The target is the bacterial 3-hydroxyacyl-[acyl-carrier-protein] dehydratase FabZ.

Target sequence: MDIKEIMEIIPHRYPFLLIDKVESLEGNKIVAIKNVTMNEYFFQGHFPIEPVMPGVLIVEALAQAGAVALLKREEFKGKIAYFGGINNAKFRKKVVPGDILTLEVELTKIRGVAGIGKGIAYVDGKKACEAELTFMIG

Starting minibinder sequence: GSSSSRADKKALLKEYKEYFKENKDKMTEEEIYLFKELLSFLSINIDNLTKAFMKRLFFIMITIIENR

Co-folded model of the target and the binder:
């Protein structure tokens, strides 16, 4: 799934759309990709000699991947995924320019208009961030 | 896109900085680092952000602190 297909599913646009492509979407599990480059606007002043992706934006990227997985489902097509919160967030390593974020989200519960997913962001096969994501669908 | 009032966004940022000051003593070192990251990001990028996106990121930060 390329960026044009992603833009048909979620309303996020430049500069807030963080996911670049979807590697796979099978059942309730999505694997999305973000290339982290030196040209990212969130490296302005963060930090002048040590560029580090803000941890909250890694969580936002996981949430965008989860929203694609939810809104790709036929029963939710054309709706809006509202972000409901984060549980048990852990940040295990810094994400820097040159990294490729692999964003895995598995939807563990979908009940009515609510969804819960387990999100893990990887760099080089190692966990950088993990969290439980809650969505509301409207 | 839509141009949110810069004054309104500055007021939100001030509110978030006040929250940080009032609650810093109850945060872990990791949470303090993450919150400082967020405040710096919001301050530097205020002209490229909408109020909605600022509120979304703040909400993420608050739920990280409250649900640990």
């Amino acid at each position: 799934m390329d960026i044009k297909e992603i833009m048909e599913i979620i309303p996020h646009r430049y500069p807030f759309l963080l996911i670049d492509k979807v590697e796979s979407l099978e059942g309730n599990k999505i694997v999305a990709i973000k290339n982290v480059t030196m040209n990212e606007y969130f490296f302005q002043g963060h930090f002048p000699i040590e560029p580090v992706m803000p941890g909250v934006l890694i969580v936002e990227a996981l949430a965008q991947a989860g929203a694609v997985a939810l809104l790709k489902r036929e029963e939710f097509k054309g709706k809006i995924a509202y972000f409901g919160g984060i549980n048990n967030a852990k940040f295990r390593k810094k994400v820097v320019p040159g990294d490729i974020l692999t964003l895995e989200v598995e939807l563990t519960k979908i009940r009515g208009v609510a969804g819960i997913g387990k999100g893990i962001a990887y760099v080089d096969g190692k966990k950088a961030c993990e969290a439980e994501l809650t969505f509301m669908i409207g | 896109g839509s141009s949110s009032s810069r004054a309104d966004k500055k007021a939100l940022l001030k509110e978030y900085k006040e929250y940080f000051k009032e609650n810093k003593d109850k945060m872990t070192e990791e949470e303090i680092y993450l919150f400082k990251e967020l405040l710096s990001f919001l301050s530097i990028n205020i002209d490229n952000l909408t109020k909605a996106f600022m509120k979304r990121l703040f909400f993420i930060m608050i739920t990280i602190i409250e649900n640990r």

All structures here are predicted, and every binding outcome is computed from them rather than measured.

The first design introduces E30->W + L34->M + T63->F into the starting binder, the initial reference. There, E30 grazes target F91, L34 rests on target G55 and F91, and T63 lies against target G85 and I86, hydrogen bonding to the I86 backbone. The design underperforms severely in silico. No reliable pose emerges; phenylalanine may be too bulky beside the target strand, although the three mutations cannot be separated.

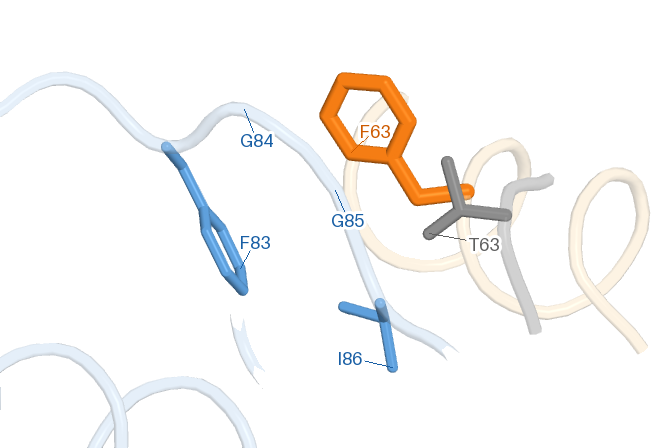
Binder T63->F beside target F83, G84, G85 and I86, with the old side chain gray, the new one orange and target residues blue. In every panel, a dashed line is a polar contact in that particular model; the description keeps to bonds found in a majority of the models.

The second design combines N48->L + T63->N. Binder N48 only brushes target P15, F16 and Q44, while T63 holds the strand at target G85 and I86. In silico, the pair outperforms the reference and replaces it. L48 packs against target P15 and Y41, and N63 preserves the threonine's contacts. Binder E37 gains a hydrogen bond to target H46, and binder N67 trades its bond to target N87 for a backbone pairing with N88. Better nonpolar packing at position 48 plausibly contributes.

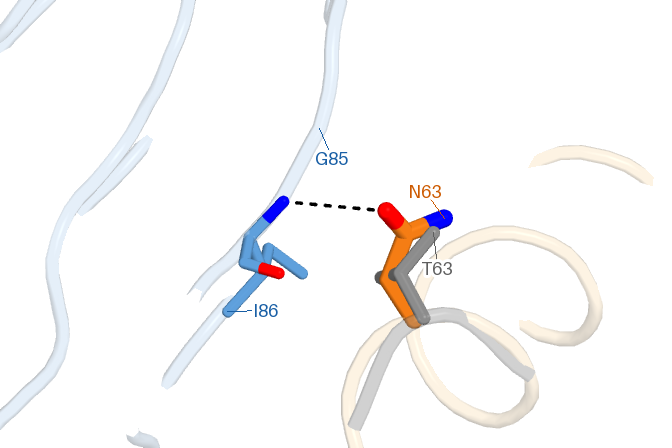
Binder T63->N beside target G85 and I86.

Next, L48->F + T50->R replaces the new leucine on target P15 and Y41 and a loop threonine on target F16. This design underperforms by a wide margin in silico. F48 touches target Y41 and Q44 but leaves P15, while R50 stays on F16. Farther away, binder N63 loses its bond to target I86, suggesting that the larger side chains disturb the seating of the third helix.

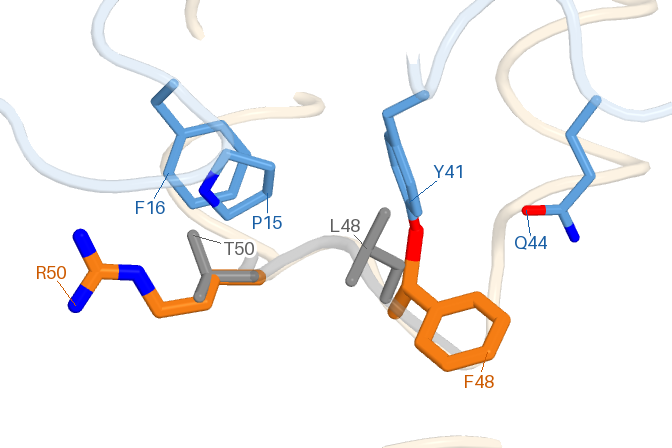
Binder L48->F + T50->R with target P15, F16, Y41 and Q44.

In the third helix, R56->D + I60->L alters an arginine that forms a salt bridge with target E60 and an isoleucine nestled among target V56, V59, E60, F83 and I86. The result greatly underperforms in silico and cannot be placed with confidence. Aspartate would put a negative charge near the target glutamate, a likely penalty, though leucine's different branching may also matter.

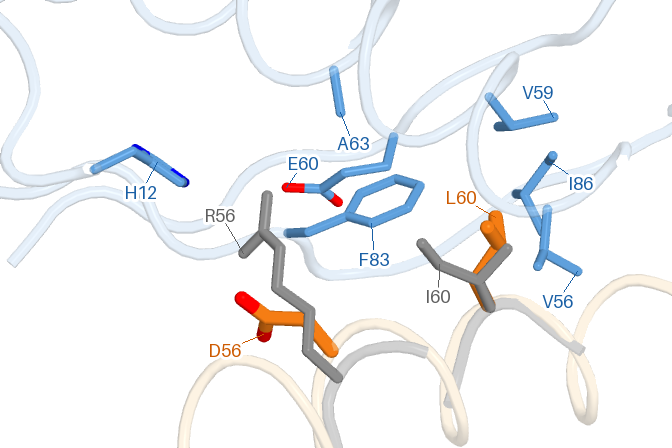
Binder R56->D + I60->L amid target residues including V56, V59, E60 and F83.

The fifth design carries L49->K + R56->E + M61->F. In the reference, L49 skims target F16 and Y41, R56 pairs with target E60, and M61 touches target V56. In silico it underperforms heavily, with no dependable pose. A second acidic replacement at binder position 56 again points to charge repulsion, without isolating it.

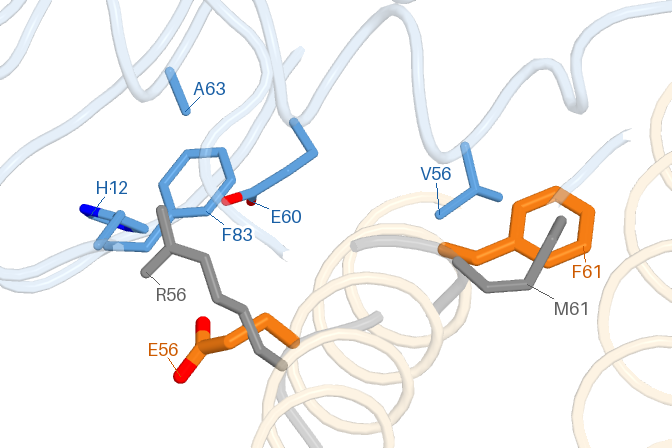
Binder R56->E + M61->F, laid onto the reference pose, near target residues including V56, E60 and F83.

With E37->I + L57->Y + N63->W, both interface helices change. Binder E37 hydrogen bonds to target H46 and the G55 backbone, binder L57 meets target V56 and L57, and binder N63 bonds to the target I86 backbone. The combination markedly underperforms in silico. Its pose is uncertain, but isoleucine cannot make the glutamate's side-chain hydrogen bonds, and the two aromatic residues may crowd the interface.

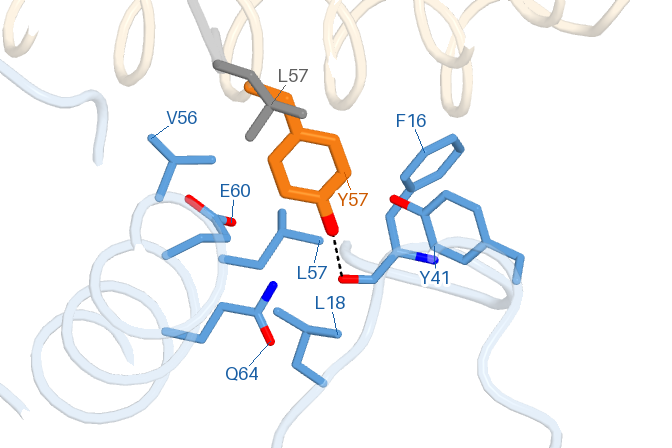
Binder L57->Y among target residues including F16, V56, L57 and E60.

The seventh design is E37->L + L48->Y + N67->H. It changes the glutamate bonded to target H46 and G55, the leucine on target P15 and Y41, and the asparagine running along target I86, N87 and N88. It underperforms the reference badly in silico, and no trustworthy complex is predicted. Loss of the polar anchor at binder position 37 is a possible cause shared with the preceding design.

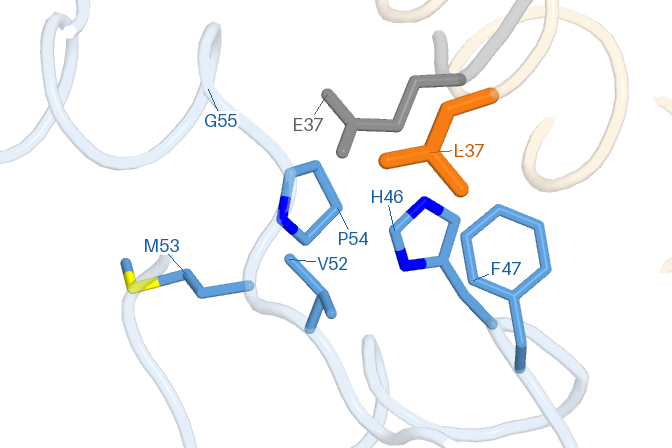
Binder E37->L, overlaid on the reference pose, near target residues including H46, P54 and G55.

Four mutations arrive together in S40->H + F41->L + I44->V + F59->K. Beforehand, S40 scarcely reaches target G45, F41 contacts target Y41, F42 and L57, I44 covers target Q44 and G45, and F59 lies over target G84 and G85. This design outperforms in silico and becomes the reference. H40 hydrogen bonds to the backbones of target Q44 and G45 and leans on H46, while K59 bonds to the target F83 backbone. The smaller L41 retains target F42 and L57, and V44 retains target Q44. The new backbone bonds probably help, though no single mutation can be credited.

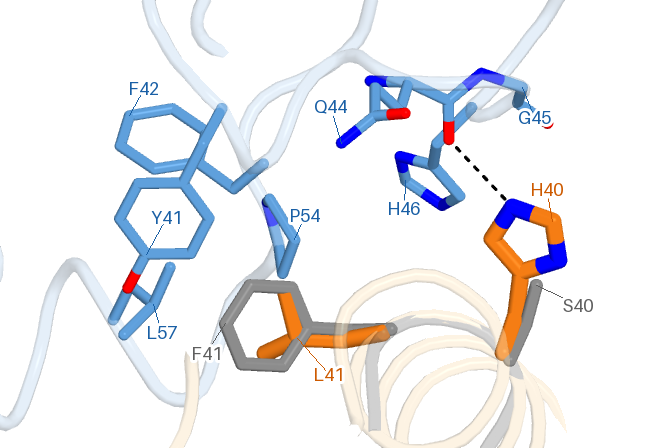
Binder S40->H + F41->L with target residues including F42, Q44, G45 and H46.

The ninth design, S4->A + A52->E, changes two binder residues that make no lasting contact with the target. It performs about level with the reference in silico and is not retained. Neither new side chain engages the target, which presumably explains the indifference.

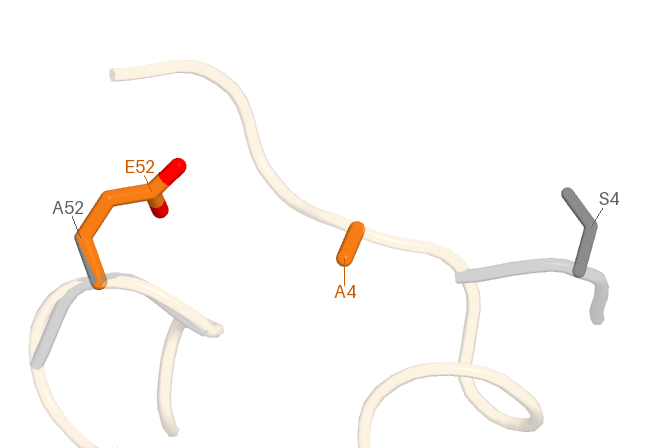
Binder S4->A + A52->E, with the old binder laid onto the new pose and no target residue near enough to draw.

In E30->Q + K36->E + L42->V + L49->D, the original E30 rests on target F91 and L49 on target Y41, whereas K36 and L42 have no stable target partner. The design underperforms sharply in silico. Q30 adds a hydrogen bond to the target F91 backbone, but D49 hardly reaches target F16 and Y41, and binder H40 loses its bond to target Q44. A carboxylate probably suits that aromatic patch poorly.

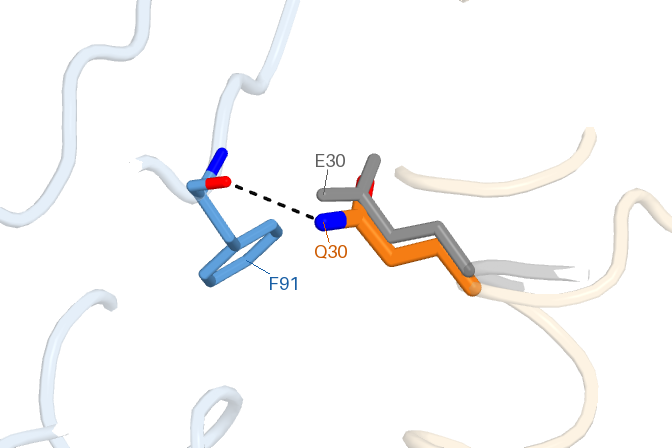
Binder E30->Q beside target F91.

The eleventh design makes L49->W + I60->H + N63->F + N67->S. Binder L49 contacts target Y41, I60 sits among target V56, V59, E60 and F83, and both asparagines bond to the target I86 backbone. In silico, the set underperforms drastically and yields no credible pose. A polar histidine in a largely nonpolar site and another ring at position 63 are both suspects, leaving the tryptophan's effect unknown.

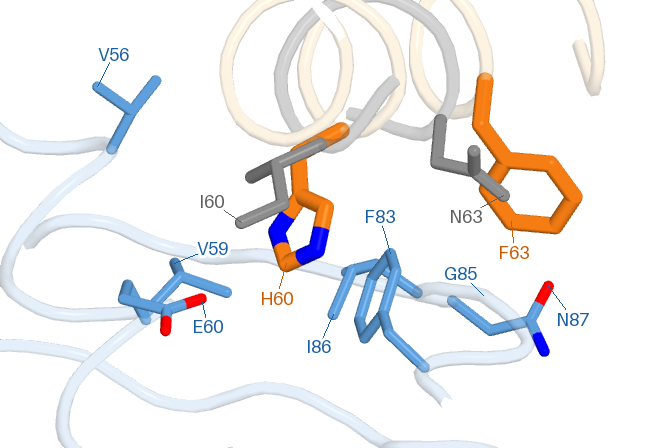
Binder I60->H + N63->F, superposed on the reference pose, near target residues including V56, V59, F83 and I86.

D8->E + K14->A + E22->D + H40->P alters three first-helix residues with no steady hold on the target, along with the histidine bonded to target Q44 and G45. The design underperforms in silico. None of the new residues makes a persistent target contact, and binder E30 slips off target F91. Losing the histidine's bonds is the likeliest cause, and proline may also distort the second helix.

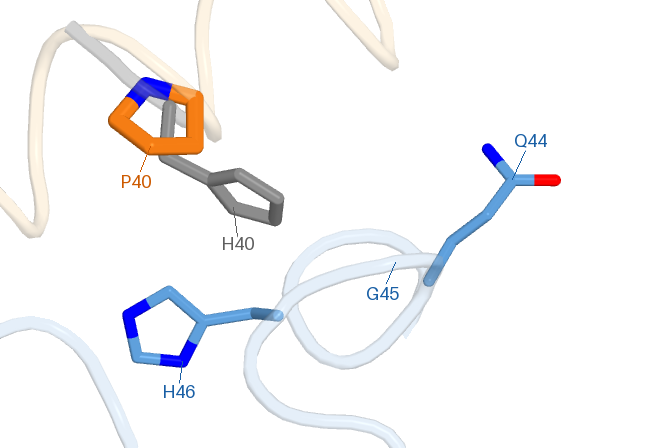
Binder H40->P beside target Q44, G45 and H46.

The thirteenth design pairs L38->Y + L57->F. Binder L38 lightly touches target V56, and binder L57 packs against the target's own L57. Computationally, it underperforms by a large margin. Y38 finds no stable partner, while F57 spreads across target V56, L57 and E60. Binder F53 loses the latter two contacts, and binder H40 its bond to target Q44, so the new ring may gain its place at a neighbor's expense.

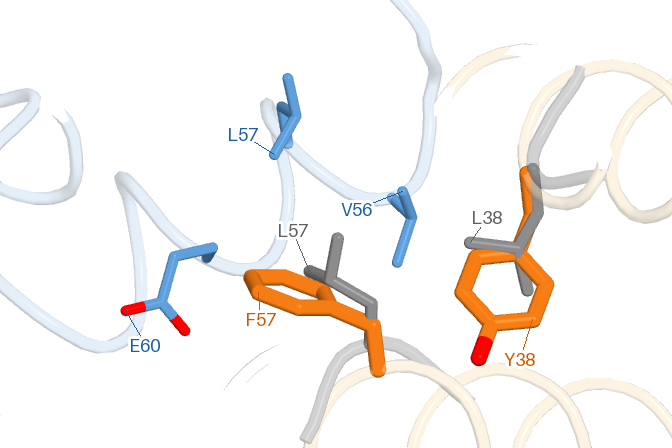
Binder L38->Y + L57->F with target V56, L57 and E60.

H40->P + N63->S revisits the histidine on the target Q44 to H46 loop and the asparagine on target G85 and I86. Relative to the reference, it underperforms in silico. S63 keeps the backbone bond to target I86 and also touches F83, whereas P40 merely grazes target G45. Serine thus appears to fit, and suspicion falls again on the proline.

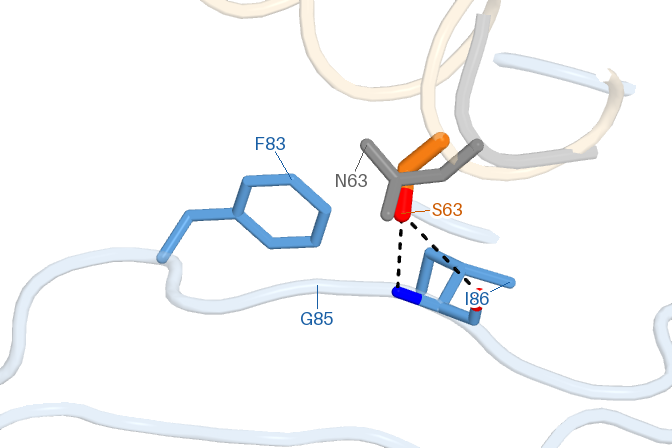
Binder N63->S beside target F83, G85 and I86.

The fifteenth design reworks the second helix through L34->W + E37->V + H40->T + N45->V. L34 lies on target F91, while the others supply hydrogen bonds: E37 to target H46 and G55, H40 to target Q44 and G45, and N45 to target Q44. It underperforms severely in silico. No pose is reliable, plausibly because several polar anchors are replaced at once as bulk is added near target F91.

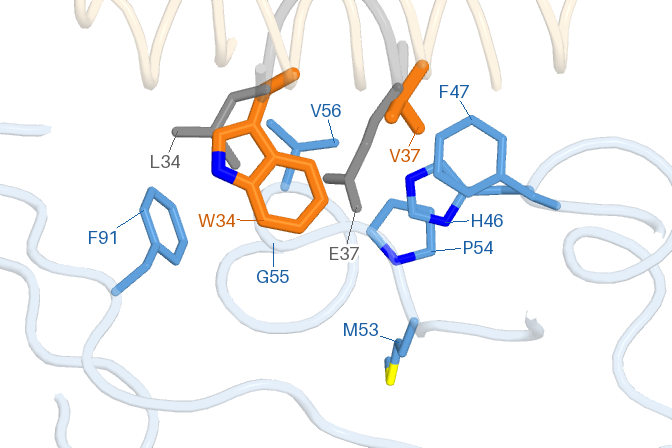
Binder L34->W + E37->V with target residues including H46, P54, G55 and F91.

In D25->G + E30->Q + L49->F, the original D25 has no consistent target contact, E30 touches target F91, and L49 touches target Y41. The design outperforms the reference in silico and is carried forward. G25 remains unengaged, Q30 hydrogen bonds to the target F91 backbone, and F49 packs against both F16 and Y41 of the target. The same Q30 bond appears in the much poorer tenth design, so it does not ensure a gain. A phenyl ring on the aromatic patch is a plausible contributor, though it is never tested alone.

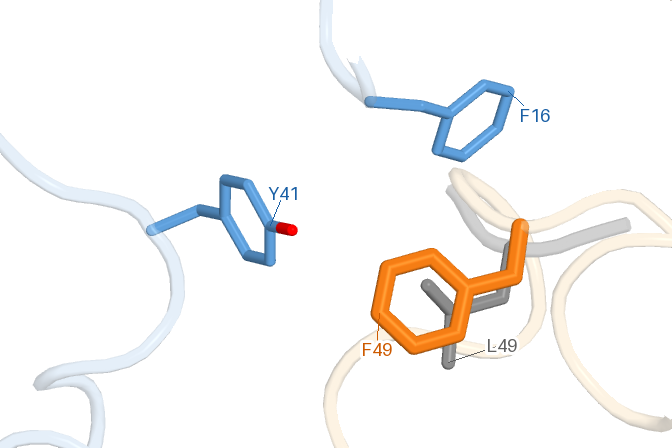
Binder L49->F beside target F16 and Y41.

This design is the best overall and far outperforms the starting binder in silico. It carries D25->G + E30->Q + S40->H + F41->L + I44->V + N48->L + L49->F + F59->K + T63->N.

Final sequence: GSSSSRADKKALLKEYKEYFKENKGKMTEQEIYLFKELLHLLSVNIDLFTKAFMKRLFKIMINIIENR

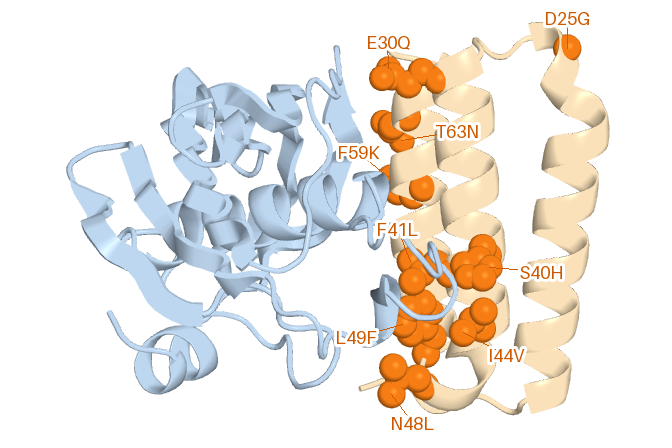
The whole final complex, with the target pale blue, the binder pale orange and side chains that differ from the start as orange spheres.

Against FabZ, the predictions favor a nonpolar center flanked by hydrogen bonds to the target backbone. Binder L41, F53, L57, I60 and M61 cover the surface around target V56 and L57, while binder L48 and F49 occupy the patch of target P15, F16 and Y41, and binder L34 and I64 meet target F91. On the second helix, the favored polar residues are Q30 at target F91, E37 at target H46 and G55, and H40 at target Q44 and G45. Toward the binder's C terminus, a positive R56 complements target E60, and K59, a compact polar residue at 63, and N67 bond along the target backbone from F83 to N88.

The predictions disfavor designs with acidic residues at binder positions 49 or 56, aliphatic replacements for E37, proline at 40, substitutions of I60, or aromatic side chains at 48, 57 or 63. Because every design changes several residues together, these preferences are inferences, firmest where the same pattern recurs among different companion mutations.